# Side-chain changes at a nanobody interface with a DUF6922 protein

The starting design was a nanobody (VHH) that rested all three of its complementarity-determining loops (CDRs) on a largely helical surface of a DUF6922 domain-containing protein from Spirochaetia. Nothing here was measured experimentally; structures and outcomes alike are computational predictions.

Target sequence: MCKTVVLRVIQYGTKDDWYAMLNLYGGKKQVADIMRHIKHIPARDASYAAIVLEIDKKELSCCTPRV

Starting nanobody: QVQLVESGGGLVQPGGSLRLSCVASGFTDLDNTIDEMGWFRQAPGKEREGLSRIFLFLPDLTSYSDSVKGRFTISRDNAKNTVYLQMNSLKPEDTAVYYCARFRFDITTRRLYDYWGQGTQVTVSS

Computed backbone of the complex, before any changes:
């Protein structure tokens, strides 16, 4: 449930949705921890999230090498 | 046209306190941006270090690096467009140039814009 909320806010959220998410989960670190547990993130959204949450996108599922 | 100006630096003895101020001007509130301000420092020969951050519309949501947690406090005065860093229990290793930064994330364009002040020197020496 929190994974779906975080992904939808990243993809489509308004300013108010972003602030509500940050307040609900307790900051960027906590949102980033939720993001790390999402199975498959579209690459564009992973790149976007990495910038805004200040994390390495290699930490996210979409960007892990498959071989 | 946008500007961040730090003040409050100086020379202080170990164990002393300083309060830094960062006055923001020229920034307008926008419906499509997330704004965060923070304090950073850089000592000679070292990489720039992030110290503390605050969301401008969630002033209770703050963060600190482990190196300053418990000693430094970030706060904001919305009426003055000013962010503060209260630095207590200062140590010689806190000697650095201290920078204020503002991070504006544009949700529509998915771009991050960063704005930096010129810095203020803090020297902790006996």
């Amino acid at each position: 449930m929190c994974k779906t909320v975080v992904l939808r806010v990243i993809q489509y959220g308004t300013k108010d949705d972003w602030y509500a998410m940050l307040n609900l989960y307790g900051g960027k670190k906590q949102v980033a921890d939720i993001m790390r547990h999402i199975k498959h993130i579209p690459a564009r959204d992973a790149s976007y999230a990495a910038i805004v949450l200040e994390i390495d996108k290699k930490e996210l599922s979409c960007c892990t090498p498959r071989v | 046209q946008v500007q961040l100006v730090e003040s409050g630096g100086g020379l202080v003895q170990p164990g002393g306190s300083l309060r830094l101020s960062c006055v923001a001007s020229g920034f307008t509130d926008l419906d499509n941006t997330i704004d965060e301000m923070g304090w950073f420092r850089q000592a000679p020969g070292k990489e720039r270090e992030g110290l503390s951050r605050i969301f401008l519309f969630l002033p209770d949501l703050t963060s600190y690096s482990d190196s300053v947690k418990g000693r430094f406090t970030i706060s904001r005065d919305n009426a003055k467009n000013t962010v503060y860093l209260q630095m207590n229990s200062l140590k010689p290793e806190d000697t650095a140039v201290y920078y204020c930064a503002r991070f504006r994330f544009d949700i529509t364009t998915r771009r991050l814009y960063d704005y930096w002040g010129q810095g203020t020197q803090v020297t902790v020496s006996s």

Residues are numbered sequentially along each chain, without an antibody scheme. In CDR1, I34 lay against target K15, W18 and Y19. In CDR2, F55, F57 and L58 clustered around target Y19. Beside them, binder E36 and R53 formed salt bridges with target K28 and E54, respectively. CDR3 placed I107 against target K15 and W18, while its F105, R110 and L112 met the helical stretch bearing target D45, Y48, I51 and V52.

Each round made one change to the incumbent, meaning the best nanobody so far, and was judged against it.

## The surface around target K15 and Y19

Round 1 made the change I107F in CDR3, where isoleucine had contacted target K15 and W18. The variant came out behind in the prediction and was set aside. It could not be placed on the target with confidence, so its contacts are unknown, but a rigid aromatic ring may have been too bulky for this spot.

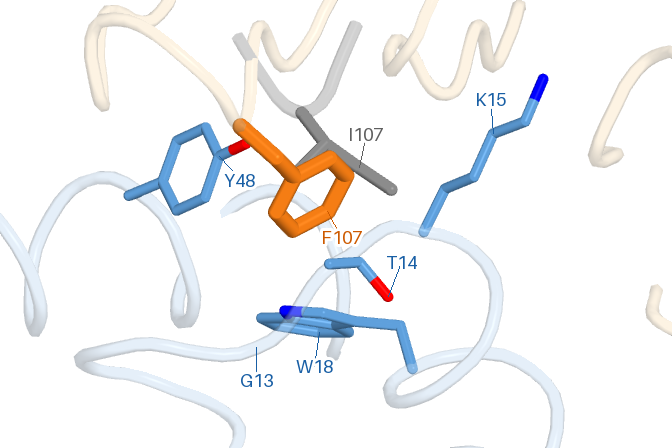
I107F with target G13, T14, K15, W18 and Y48; close-ups show the old side chain in gray, the new one in orange and target residues in blue. Throughout, dashed lines are the polar contacts of just the one model drawn; the text goes by what most predictions agree on, which may be fewer bonds.

In round 2, L58D replaced a CDR2 leucine that lay against target Y19, L22 and N23. Predicted binding was much weaker, and the starting design remained the incumbent. No reliable binding geometry emerged. A short, charged side chain would plausibly lose hydration beside this partly nonpolar patch without gaining a partner in return.

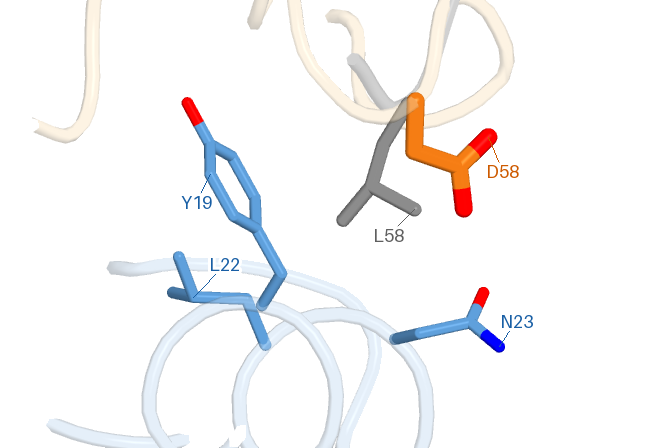
L58D, laid onto the earlier design's pose, with target Y19, L22 and N23.

Round 3 tested D31S at a CDR1 aspartate that only grazed target K15. The modelled interface was essentially unchanged in quality, and the change was not kept. Serine made the same marginal contact, suggesting that the acid had gained little from being near the lysine.

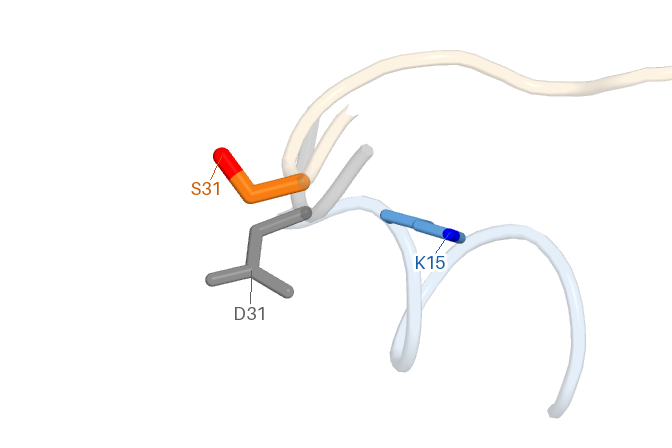
D31S beside target K15.

Round 4 introduced F57D in CDR2, where the phenyl ring had rested on target K15 and Y19. The change was predicted to stabilize the complex greatly and entered the incumbent. D57 formed a salt bridge with target K15 and hydrogen-bonded to target Y19 while still lying against it. A carboxylate can engage both a lysine amine and a tyrosine hydroxyl, as phenylalanine cannot, which probably explains the gain. Binder N32 and R110 also gained hydrogen bonds to the target backbone, while binder L30 and D35 lost their main-chain bonds.

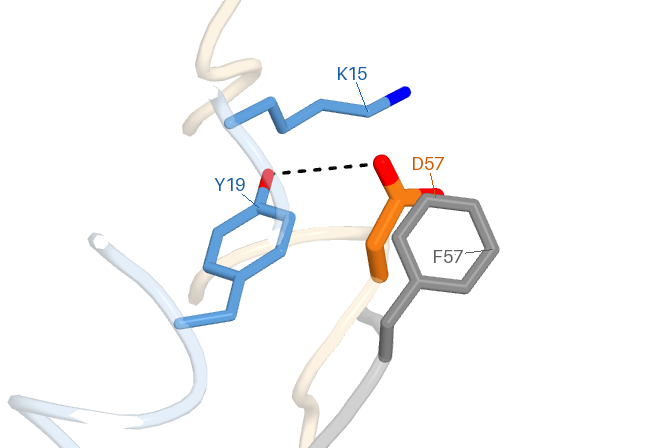
F57D with target K15 and Y19.

In round 5, T33W enlarged a CDR1 residue that had only brushed target K15 and Y19. The variant finished about level with the incumbent, so threonine stayed. Tryptophan engaged the target no further, consistent with a position outside the packed interface. A new hydrogen bond from the backbone of binder T109 to target R44 brought no evident benefit.

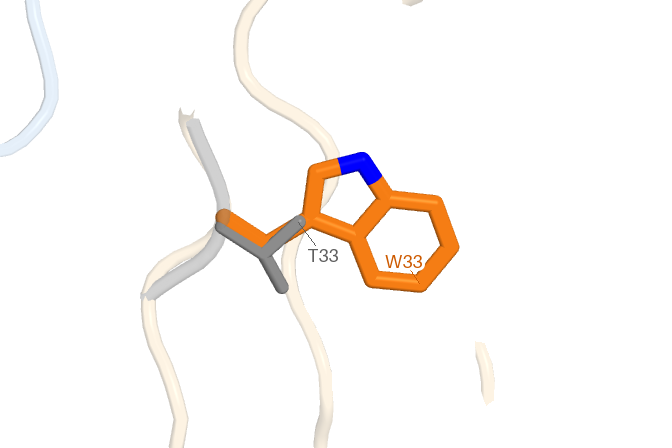
T33W, with no target residue near enough to be drawn.

## The K28–E54 charge pair and the T14 loop of the target

Round 6 made the change R53S in CDR2. The arginine had lain along target E54 and formed a salt bridge with it, but also sat near the like charge of target K28. The modelled interface deteriorated sharply, and R53 was retained. Serine held no consistent contact with the target, and several contacts shifted elsewhere. The salt bridge and packing apparently outweighed any repulsion from the lysine.

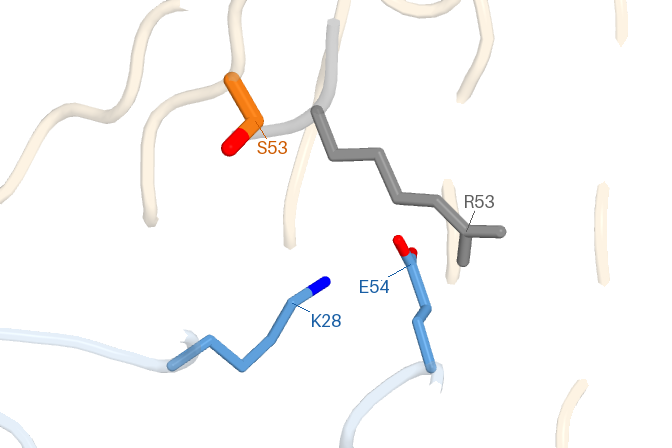
R53S with target K28 and E54.

Round 7 returned to CDR3 with I107A. The isoleucine had touched target K15 and W18, and its backbone had hydrogen-bonded to target Y48. Predicted binding was stronger, and the change was carried forward with F57D. Alanine lay against target T14, as binder N32 now did, while binder I34 gained contact with target K15 and binder R53 bonded to the backbone of target I51. A few other contacts lapsed. Read alongside I107F, the result suggests that a small side chain here let the loops settle better.

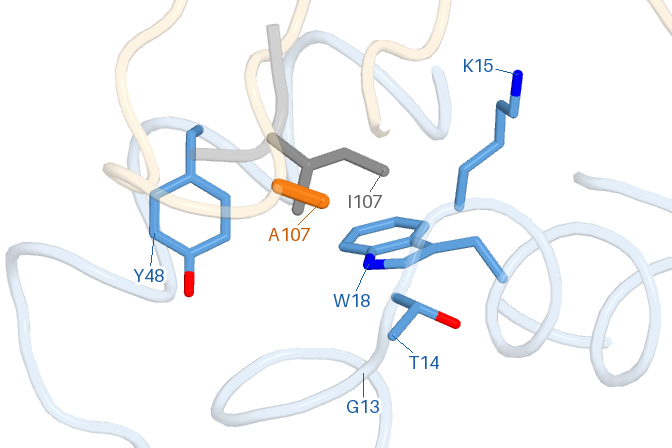
I107A with target G13, T14, K15, W18 and Y48.

## CDR1 and CDR2 along the target helix

In round 8, F55Y added a hydroxyl to a CDR2 ring that sat against target Y19, L22 and K28. The variant came out far behind in the prediction and was dropped. Tyrosine touched the same residues, so the contacts do not readily explain the loss. There may have been no room for a longer aromatic side chain.

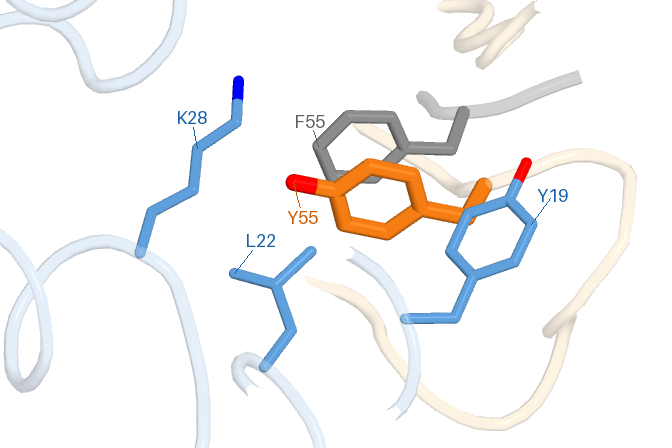
F55Y with target Y19, L22 and K28.

Round 9 tried F55L, exchanging the same ring for a smaller, branched hydrocarbon. This was predicted to destabilize the complex severely, and the incumbent stood. Leucine made only glancing contact with target L22. It seems to have surrendered the ring's packing while offering no other interaction.

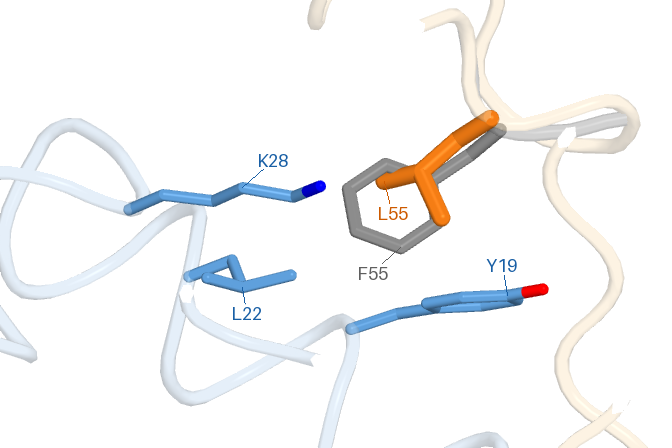
F55L with target Y19, L22 and K28.

Round 10 made the change I34L in CDR1, where isoleucine nestled against target K15, W18 and Y19. Predicted binding was far weaker, so I34 stayed. Leucine kept those neighbors, but hydrogen bonds were lost between binder R53 and target I51, and between the CDR3 backbone and target R44. Moving the side-chain branch point may have altered how the whole nanobody sat.

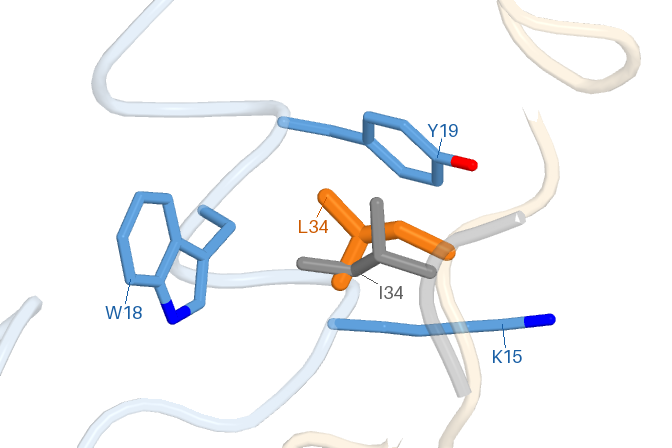
I34L with target K15, W18 and Y19.

In round 11, N32P replaced a CDR1 asparagine that touched target T14 and hydrogen-bonded to the backbone of target K15. The modelled interface deteriorated greatly, and the change was discarded. The prediction gave no dependable placement. Proline cannot donate a hydrogen bond and restricts the loop backbone, and either property could have been responsible.

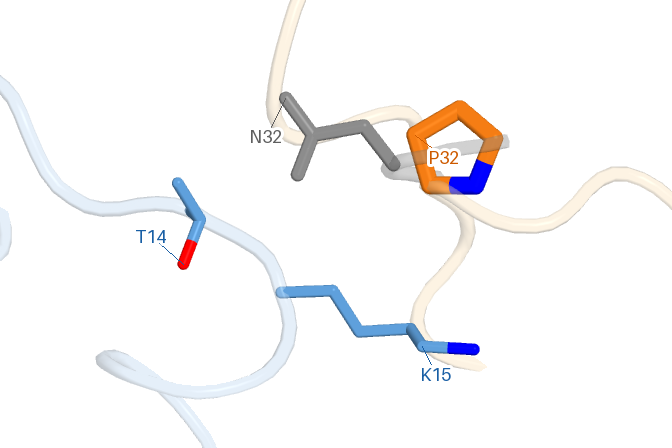
N32P with target T14 and K15.

Round 12 tested F55N, putting a small amide in place of the ring that contacted target Y19, L22 and K28. The variant came out ahead in the prediction and became the incumbent. N55 lay against target Y19 and hydrogen-bonded to it, and binder D57 regained a bond to that tyrosine lost in round 7. Binder L61 shifted from target L22 to K28. A well-placed polar contact probably more than replaced the ring's packing, an option that leucine lacked and the longer tyrosine did not realize.

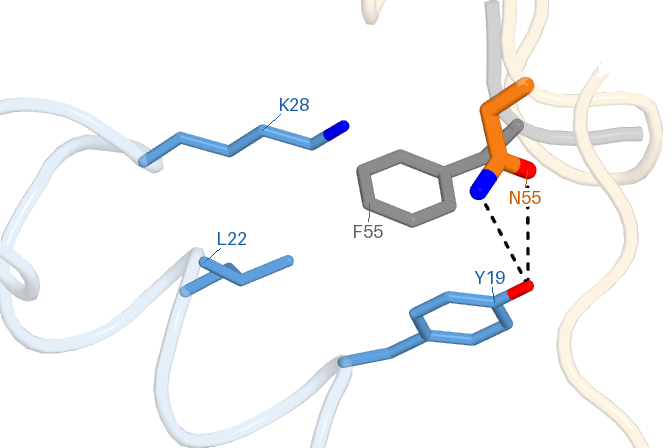
F55N with target Y19, L22 and K28.

## The CDR1 edge and target R44

Round 13 introduced T33V where threonine had only skimmed target K15. Predicted binding hardly moved, and the change was not adopted. Valine remained at the fringe of target K15 and Y19, although the backbone of binder D31 gained a bond to that lysine. As with tryptophan, side-chain identity seemed to matter little here.

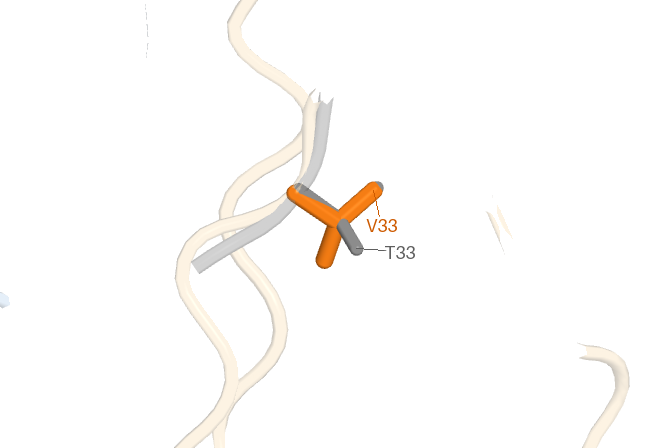
T33V, with no target residue close enough to show.

In round 14, T109E altered a CDR3 residue whose backbone hydrogen-bonded to target R44. The change was predicted to be roughly neutral, leaving the incumbent in place. Glutamate kept that bond and formed no salt bridge with the arginine. A main-chain contact presumably depended little on the side chain.

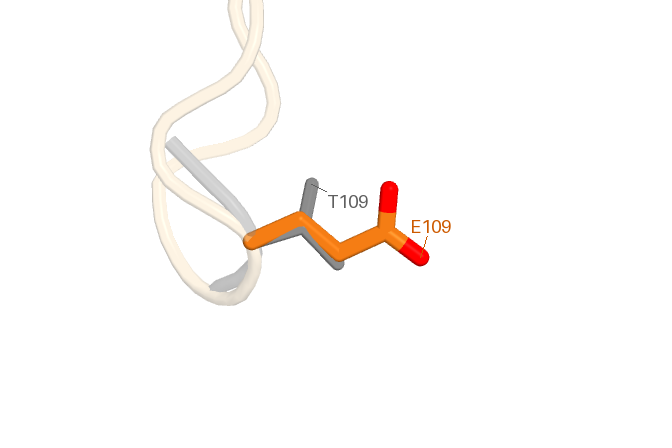
T109E, with no target residue within drawing range.

Round 15 made the change N32G, removing the CDR1 side chain that met target T14 and bonded to the backbone of target K15. Predicted binding weakened, and asparagine was kept. Glycine scarcely reached target K15, and binder I34 lost its contact with that residue. Both replacements tried here point to a useful role for the amide, with proline perhaps adding backbone strain.

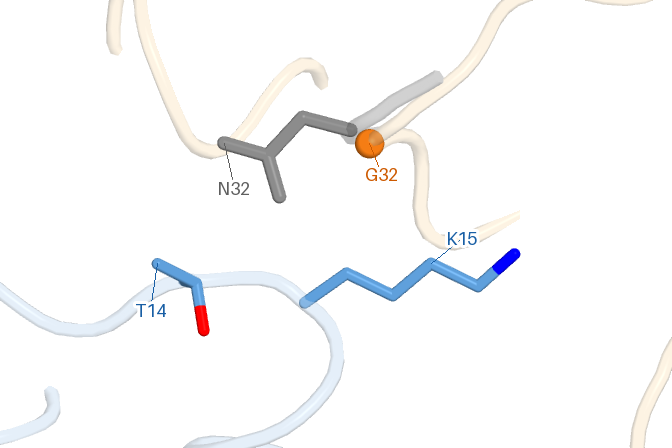
N32G with target T14 and K15.

## Contacts around target Y48 and Y19

Round 16 tested F105E in CDR3, where the ring lay among target W18, Y48 and V52. The change was predicted to destabilize the complex greatly and was rejected. No trustworthy arrangement of the complex was obtained. The likely cause was the loss of aromatic packing, compounded by placing a charge against a hydrophobic surface.

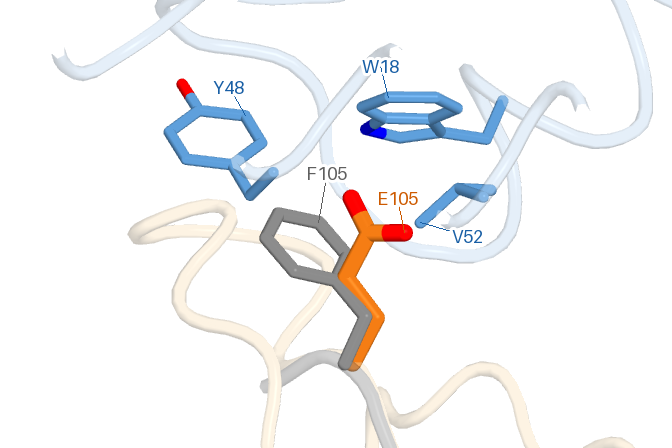
F105E, laid onto the earlier design's pose, with target W18, Y48 and V52.

In round 17, L58Q replaced the CDR2 leucine, which by then contacted only target Y19. The variant came out about even in the prediction, and leucine stayed. Glutamine lay against the same tyrosine. The earlier penalty for aspartate may therefore have reflected charge or short reach more than polarity, although the two changes were made in different incumbents.

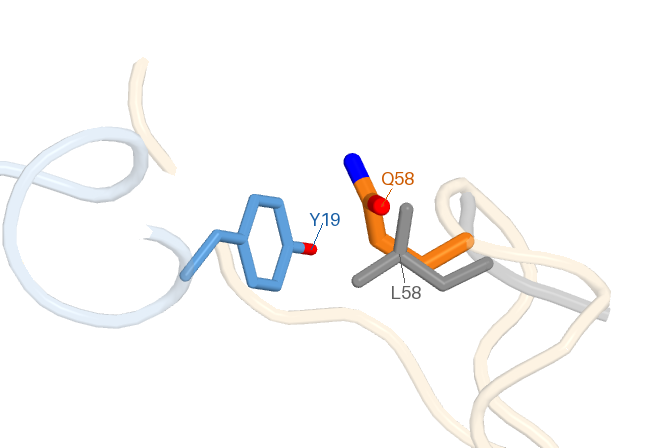
L58Q beside target Y19.

Round 18 made the change R110F in CDR3. The arginine had hydrogen-bonded to the backbone of target V9, I10, Q11 and G13 and to target Y48, and had lain along target Q11, Y12 and Y48. Its own backbone had bonded to target R44. The modelled interface deteriorated, and R110 was retained. Phenylalanine rested against target Q11, R44 and Y48 but made none of these bonds. Packing probably could not replace a guanidinium group, which suits the exposed carbonyls at the end of a helix.

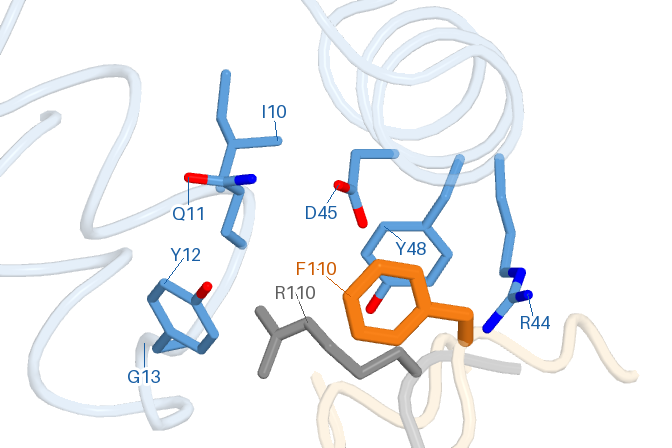
R110F with target I10, Q11, Y12, G13, R44, D45 and Y48.

## The interface as a whole

The best design was the incumbent from round 12, carrying F55N, D57 from F57D, and I107A. Its interface was modelled with confidence, and its predicted binding was far stronger than that of the starting design.

Final nanobody: QVQLVESGGGLVQPGGSLRLSCVASGFTDLDNTIDEMGWFRQAPGKEREGLSRINLDLPDLTSYSDSVKGRFTISRDNAKNTVYLQMNSLKPEDTAVYYCARFRFDATTRRLYDYWGQGTQVTVSS

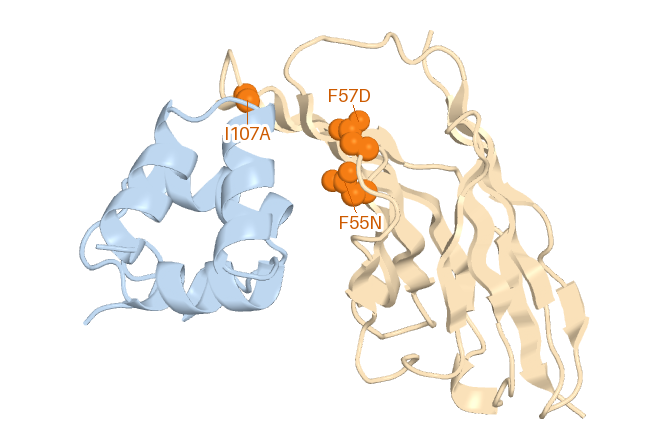
The final complex, with the target in pale blue, the binder in pale orange and side chains that differ from the start as orange spheres.

Around target K15 and Y19, the predictions favored short polar partners: aspartate at binder position 57 for the salt bridge, asparagine at 55 for the tyrosine, and asparagine at 32 for the target backbone. They favored hydrophobic residues near target W18, with isoleucine preferred to leucine at binder position 34, and phenylalanine at 105 extending to target Y48 and V52. Arginine was preferred at binder position 53, opposite target E54, and at 110, against the target backbone from V9 to G13. At binder position 107, the smallest residue tried fared best.

The predictions disfavored acids at binder positions 58 and 105, bulk at 107, proline or glycine at 32, and tyrosine or leucine at 55. Binder positions 31, 33 and 109 tolerated the changes tried, and 58 accepted glutamine. Resemblance to the existing residue was a poor guide on this target, where the modelled interface appeared to reward side chains whose reach, shape and hydrogen bonding matched the groups directly opposite.